Engineer: The target is a lipocalin-like domain-containing protein from Flavobacteriaceae, possibly just one domain of it: MKSKFYILILILVTLSCNNDDDAQQNNDPTLNGSWSLVNVSGRLMGLDDDYDAGLITWTFNTETSQVIVSNLNVEFVVFDGLATGTYDYVLDSTNDIQTLTVENLTLDITTFENLQLILDEGIAADGFLLTFNK

The starting minibinder is: SNVRKMTEEEVEEFLEKFKEFYEKKAKGLSREQLKKLFLDALKNHIRILEQKTGVKIEVTEEEADEFFERFLKQI

Co-folded model of the target and the binder:
Amino acid sequence: MKSKFYILILILVTLSCNNDDDAQQNNDPTLNGSWSLVNVSGRLMGLDDDYDAGLITWTFNTETSQVIVSNLNVEFVVFDGLATGTYDYVLDSTNDIQTLTVENLTLDITTFENLQLILDEGIAADGFLLTFNK
Amino acid sequence: SNVRKMTEEEVEEFLEKFKEFYEKKAKGLSREQLKKLFLDALKNHIRILEQKTGVKIEVTEEEADEFFERFLKQI
Repeated sequence: MKSKFYILILILVTLSCNNDDDAQQNNDPTLNGSWSLVNVSGRLMGLDDDYDAGLITWTFNTETSQVIVSNLNVEFVVFDGLATGTYDYVLDSTNDIQTLTVENLTLDITTFENLQLILDEGIAADGFLLTFNK
Repeated sequence: SNVRKMTEEEVEEFLEKFKEFYEKKAKGLSREQLKKLFLDALKNHIRILEQKTGVKIEVTEEEADEFFERFLKQI
């Protein structure tokens, strides 16, 4: 019985190749990817619910126009978005304000940056403001 | 795929939680505004119950309206 310990340890160098490519791609934000819902607020009702990143996530696939929602919240709240599921969405950019429609939600995109997305679900009509971080 | 109704215990538990929210944050709202929040909160509570039990829960619009009227009688 022979022991072989000739292990080529040349693997450590290759794992960091991808970091620079992501940083150089472009500065324009993209909806595509996973966003954590971190706050839901309603101005008329004094609602202001904070969530830990990862508890409620919306993962957009802009090639298929689908969003995968993972909602693990079990605390009583008035509103925390959508239940866990996969949904078709429509992004309408024909006006100055982009509108995202998913299920019964009509969401105006009021902030769209690389690391922050803010969606307005009718705050002026007793709706909610949803703040996401990437 | 099983479907059930909310039990009376589940309804009363929800009404108590919404009553606590009302007392803390929602006393100044109109009836129309309050009903909107109640229905939103009820929908969300049903989702949480379904996640906990693995059984779908059906609540009709008429039943939800009755639950709102019960809430109003308690405040």

Analyst: Every structure here, and every gain, loss or tie, is computed rather than measured.

Engineer: Is F to L at position 21, in the binder's first helix, harmful or helpful to the complex?

Analyst: Helpful, in the prediction, so it carries forward. Phenylalanine rests against target L47, F76 and V78, while leucine keeps only F76. Fewer contacts don't explain a gain, though the smaller side chain may fit this hydrophobic patch more easily.

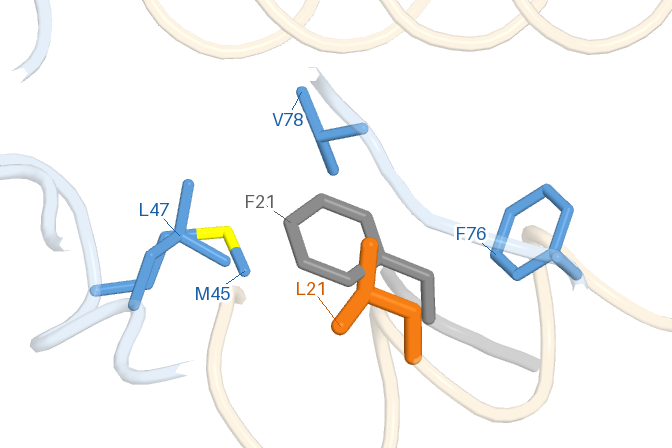
F to L at position 21 near target M45, L47, F76 and V78, with the old side chain gray, the new one orange and target residues blue. Dashes in these pictures mark polar contacts in a single prediction; a bond that most other predictions lack is treated as absent in the text.

Engineer: Rank Q to I at position 33, in the second helix, against the best design so far.

Analyst: The best design so far is predicted to bind more strongly. Glutamine lies against target L44, whereas isoleucine only grazes target D126. A branched, nonpolar side chain probably suits that acidic neighbor poorly.

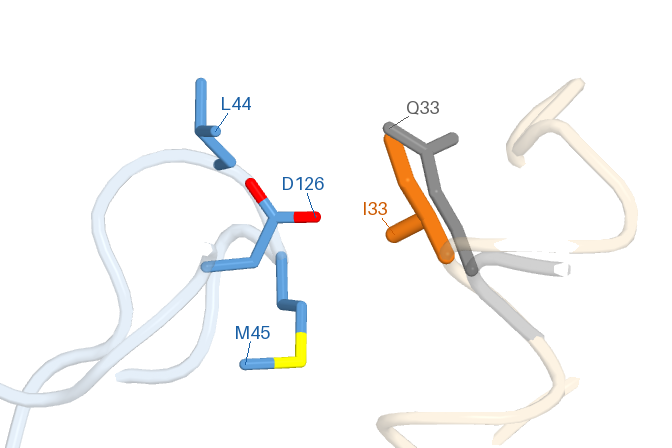
Q to I at position 33, with target L44, M45 and D126.

Engineer: Does D to L at position 40, also in the second helix, strengthen binding?

Analyst: Yes, predicted binding strengthens, and the swap stays. Aspartate meets only target F128. Leucine adds target V78, and binder L37 gains target L44. Replacing a charge with a hydrocarbon plausibly suits these greasy neighbors.

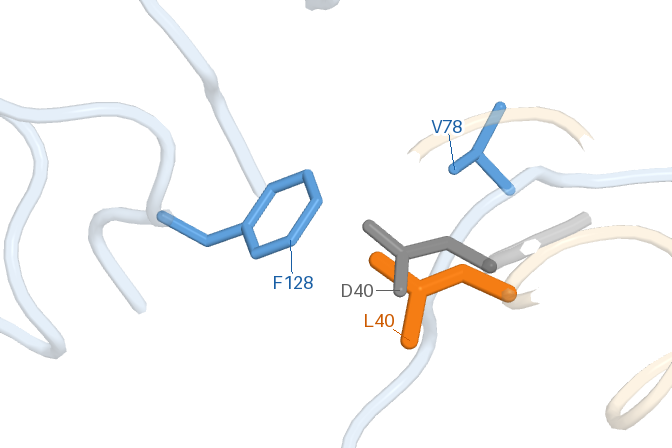
D to L at position 40, with target V78 and F128.

Engineer: Is the binder improved by L to F at position 21 with K to F at position 36?

Analyst: It appears not; modelled binding worsens. F21 adds target V78 to leucine's contacts, here M45 and F76. F36 still touches target D126 but loses lysine's hydrogen bond to its backbone, and binder A26 leaves target M45. The decline agrees with the earlier preference for leucine, but either swap could contribute.

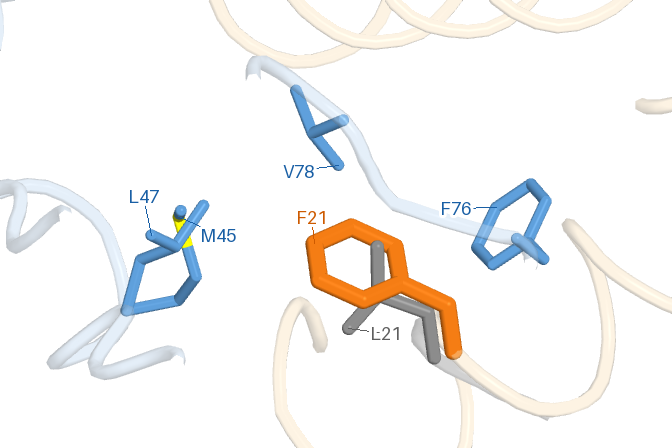
L to F at position 21, with target M45, L47, F76 and V78.

Engineer: Are L to T at position 40 and A to M at position 41 harmful or helpful together?

Analyst: Very harmful, by the prediction. Threonine keeps target F128 but loses V78, while methionine touches the same target F76 and V78 as alanine. Binder F18 also loses target F76, and binder L37 loses target L44. Lost hydrophobic coverage at 40 and crowding at 41 are both plausible.

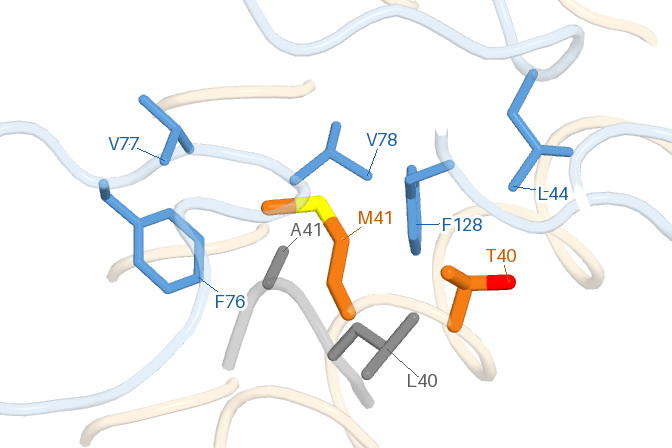
L to T at position 40 and A to M at position 41, with target F76, V78 and F128.

Engineer: How does K to Y at position 36 with I to V at position 48 rank against the best design so far?

Analyst: The variant appears stronger in the model, and both swaps carry forward. In the second helix, tyrosine lies against target D126 without lysine's backbone hydrogen bond, and valine keeps isoleucine's contact with target V74. Binder A26 loses target M45. These contacts don't explain the gain, and neither swap can take sole credit.

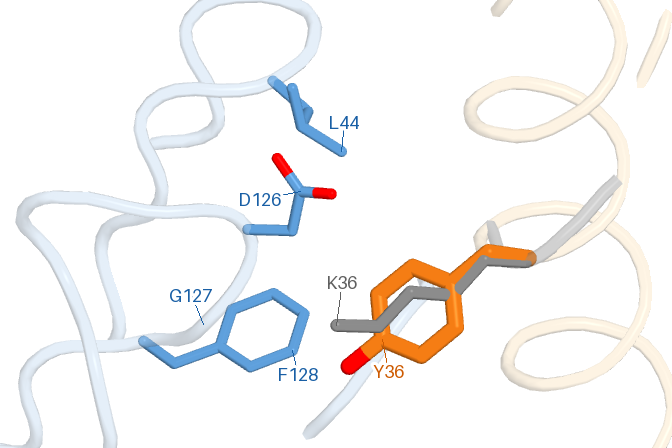
K to Y at position 36, with target L44, D126 and F128.

Engineer: Does L to F at position 40 strengthen binding?

Analyst: No, predicted binding gets weaker. The ring keeps target F128 but trades V78 for F79. Binder A26 regains target M45, yet binder A41 loses target V78 and binder N44 loses its hydrogen bond to target D80. The rigid ring may disturb how the helix sits.

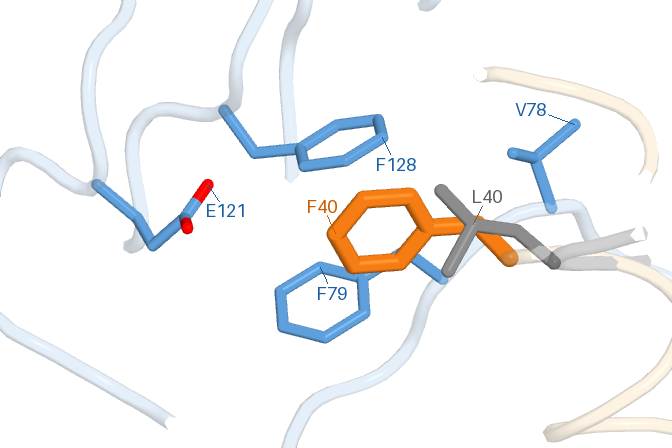
L to F at position 40, with target V78, F79 and F128.

Engineer: Is the binder improved by L to Y at position 21 with K to V at position 25, both in the first helix?

Analyst: It appears not; computed binding worsens sharply. Tyrosine keeps target F76 but exchanges M45 for V78, while valine touches target M45 as lysine does. Binder L37 loses M45 too, and binder N44's bond to target D80 disappears. A ring at 21 may again fit poorly, though the valine could share the blame.

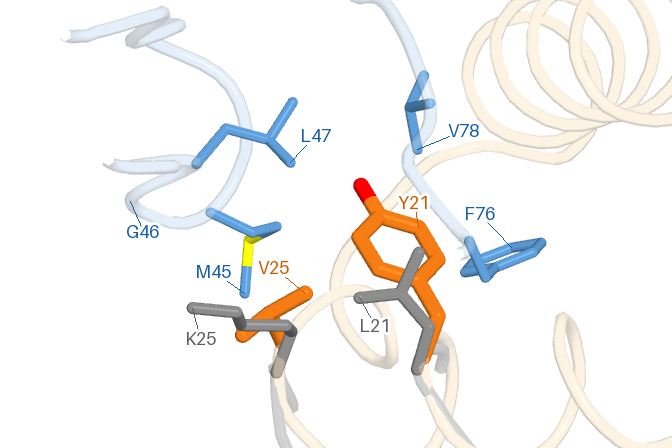
L to Y at position 21 and K to V at position 25, with target M45, F76 and V78.

Engineer: Is L to E at position 29, in the loop between the helices, harmful or helpful?

Analyst: It is predicted to help, so it stays. Glutamate preserves leucine's contacts with target L44 and M45 and adds a hydrogen bond to the M45 backbone. Binder Q33 also gains a hydrogen bond to target D126. Its carbon stem likely supplies the packing while its tip anchors the loop.

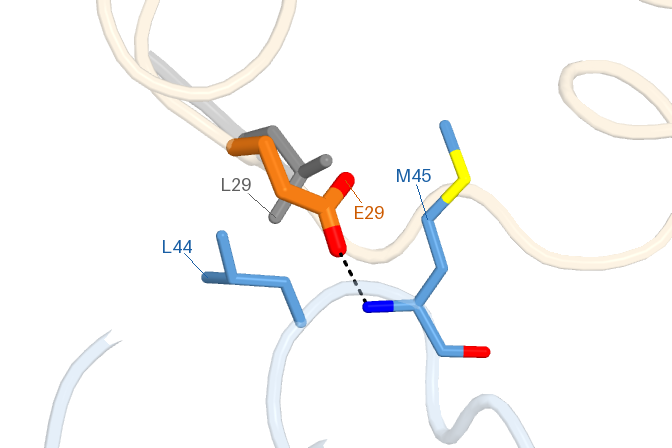
L to E at position 29, with target L44 and M45.

Engineer: Rank E to K at position 29 against the best design so far.

Analyst: The best design so far has much stronger predicted binding. Lysine still touches target L44 and M45, but the backbone hydrogen bond goes, as does binder Q33's bond to target D126. New contacts, including a bond from binder K25 to target G46's backbone, don't compensate. This suggests that position 29 benefits from a hydrogen bond acceptor.

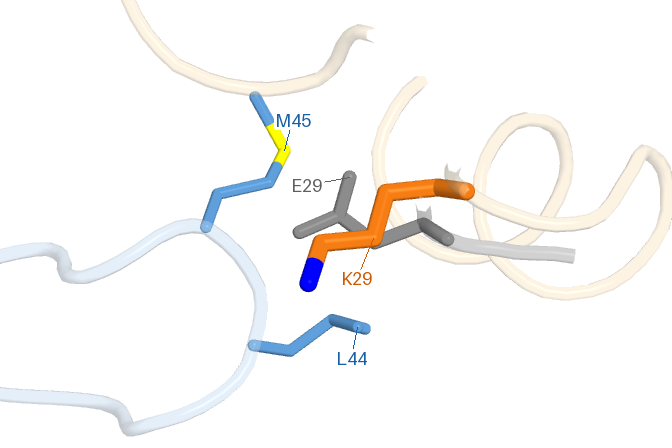
E to K at position 29, with target L44 and M45.

Engineer: Does L to M at position 21 with A to I at position 41 strengthen binding?

Analyst: No, modelled binding gets much weaker. Methionine keeps target M45 and F76 but loses L47, which leucine now reaches. Isoleucine adds no partners beyond alanine's target F76 and V78, and binder N44's bond to target D80 goes. Both variants that enlarge 41 fare badly, suggesting limited room, but each includes another swap.

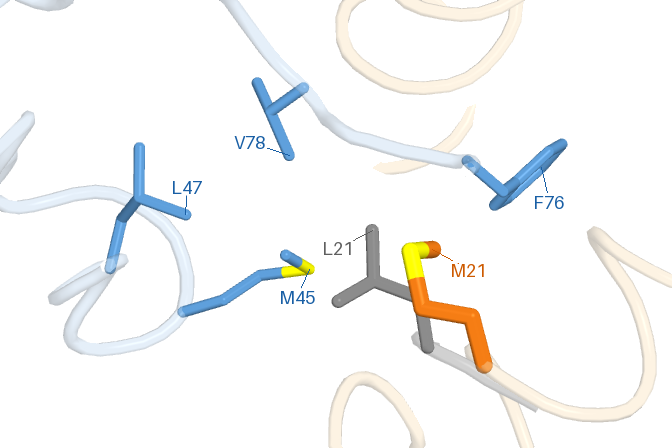
L to M at position 21, with target M45, L47 and F76.

Engineer: Is the binder improved by Q to A at position 33?

Analyst: It appears not; predicted binding falls steeply. Alanine still touches target L44 but cannot hydrogen-bond to target D126. Together with the isoleucine result, that suggests this position needs both reach and a polar tip.

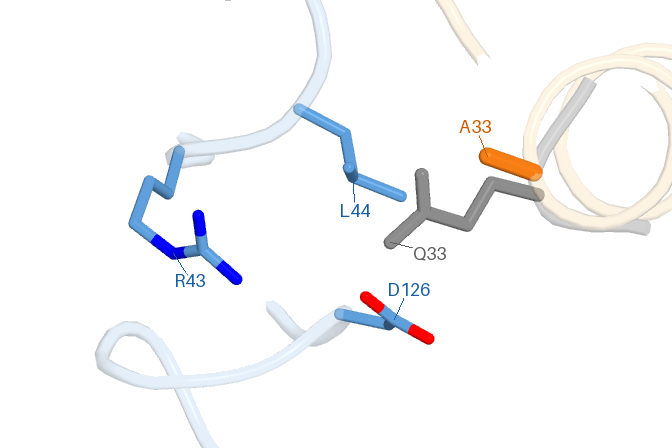
Q to A at position 33, with target L44 and D126.

Engineer: Is N to H at position 44, in the binder's second helix, harmful or helpful?

Analyst: Neither; it computes as roughly neutral, so asparagine stays. Histidine preserves the hydrogen bond to target D80 and adds contact with target V77. Either polar side chain seems able to serve.

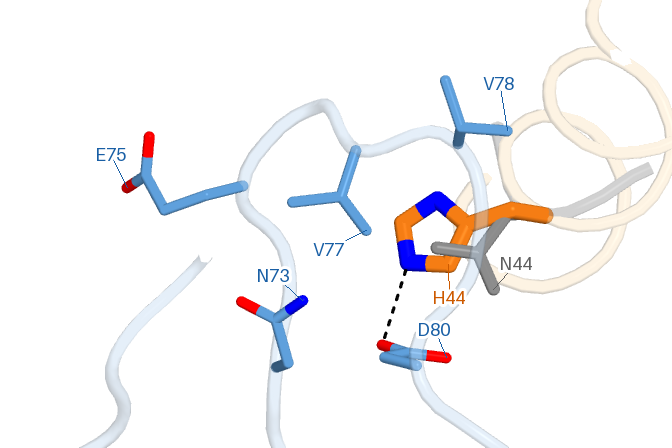
N to H at position 44, with target V77 and D80.

Engineer: How does L to R at position 40 rank against the best design so far?

Analyst: They look equivalent in the model, and leucine stays. Arginine keeps target F128, trades V78 for F79 and forms a salt bridge with target E121. That may offset the loss of binder L37's contact with target V78 and of the hydrogen bonds from binder Q33 and N44.

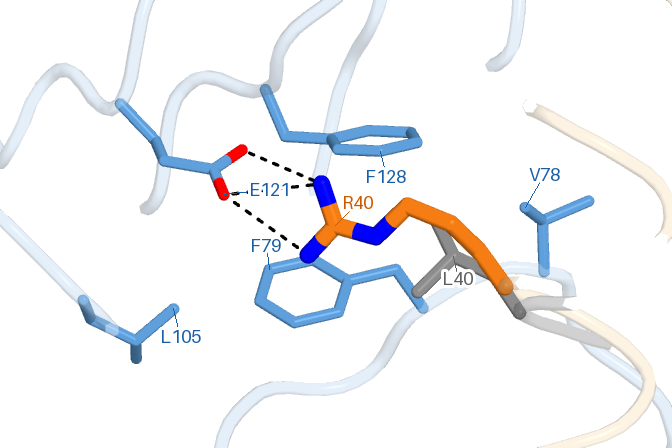
L to R at position 40, with target V78, F79, E121 and F128.

Engineer: Does R to S at position 47 with Q to S at position 51, further along the second helix, strengthen binding?

Analyst: No, predicted binding stays about the same, and neither is kept. Serine at 47 only brushes target A83, giving up arginine's salt bridge with target D80 and hydrogen bond to target N73's backbone. Position 51 loses its faint touch on target N71, and binder N44 loses its bond to D80. The tie is surprising; perhaps these polar contacts gain little over contact with water.

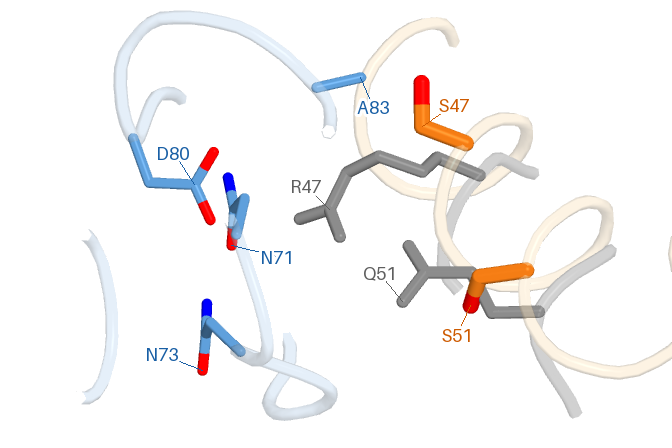
R to S at position 47 and Q to S at position 51, with target N71, N73, D80 and A83.

Engineer: Is the binder improved by Y to E at position 36?

Analyst: It appears not; modelled binding is far worse. Tyrosine rests on target D126, while glutamate finds no lasting partner. Binder Q33's bond to D126 also goes, and binder K27 and L37 lose target M45 and V78, respectively. Repulsion between the two acids is a likely cause.

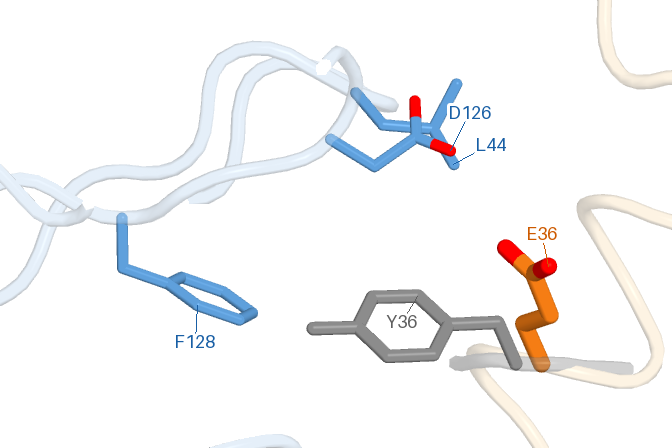
Y to E at position 36, with target L44, D126 and F128.

Engineer: Is Y to F at position 36 harmful or helpful?

Analyst: Neither; the prediction is roughly neutral, so tyrosine stays. Phenylalanine keeps target D126 and adds F128, while binder E29 loses target L44. The hydroxyl seems dispensable.

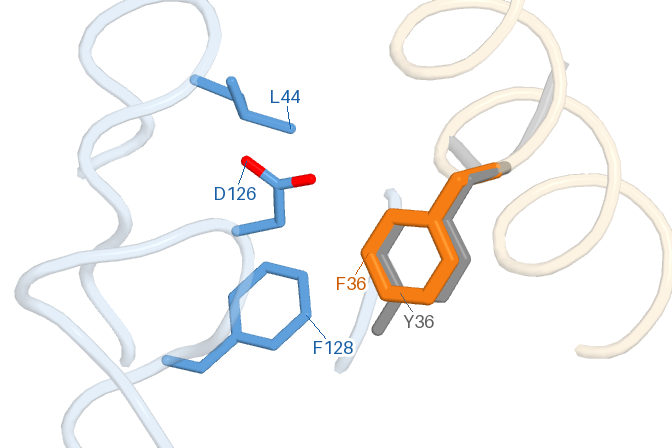
Y to F at position 36, with target L44, D126 and F128.

Engineer: Which design is best overall, and what does this target want?

Analyst: The best carries L21, E29, Y36, L40 and V48. It ranks far above the start, with a confidently predicted interface: SNVRKMTEEEVEEFLEKFKELYEKKAKGESREQLKYLFLLALKNHIRVLEQKTGVKIEVTEEEADEFFERFLKQI

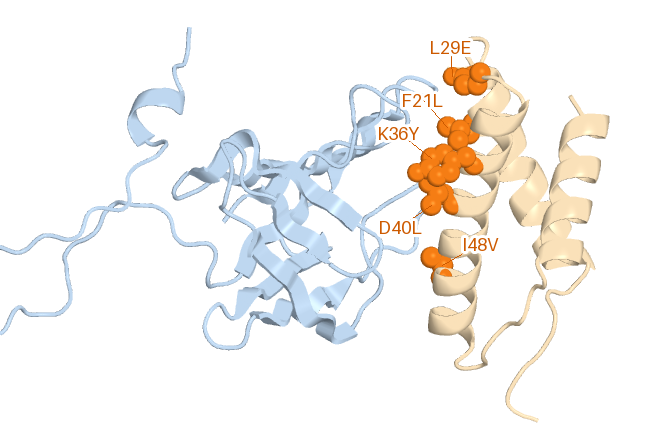
The final complex, with the target pale blue, the binder pale orange and side chains that differ from the start as orange spheres.

Analyst: The predictions favor hydrophobic coverage of target L44, M45, L47, F76, V78 and F128, with moderately sized side chains. Leucine suits binder positions 21 and 40, although arginine ties at 40. Binder F14, F18, L37 and A41 complete that surface, and V48 meets target V74.

Around it, they favor glutamate at binder position 29 for the target M45 backbone, and glutamine at 33 and an aromatic ring at 36 beside target D126. Position 44 accepts asparagine or histidine, while 47 and 51 seem tolerant. They disfavor phenylalanine at 21 or 40, lysine at 29, alanine or isoleucine at 33, and acidic side chains at 36 or 40. Extra bulk at 41 also looks risky, though that evidence comes only from paired swaps.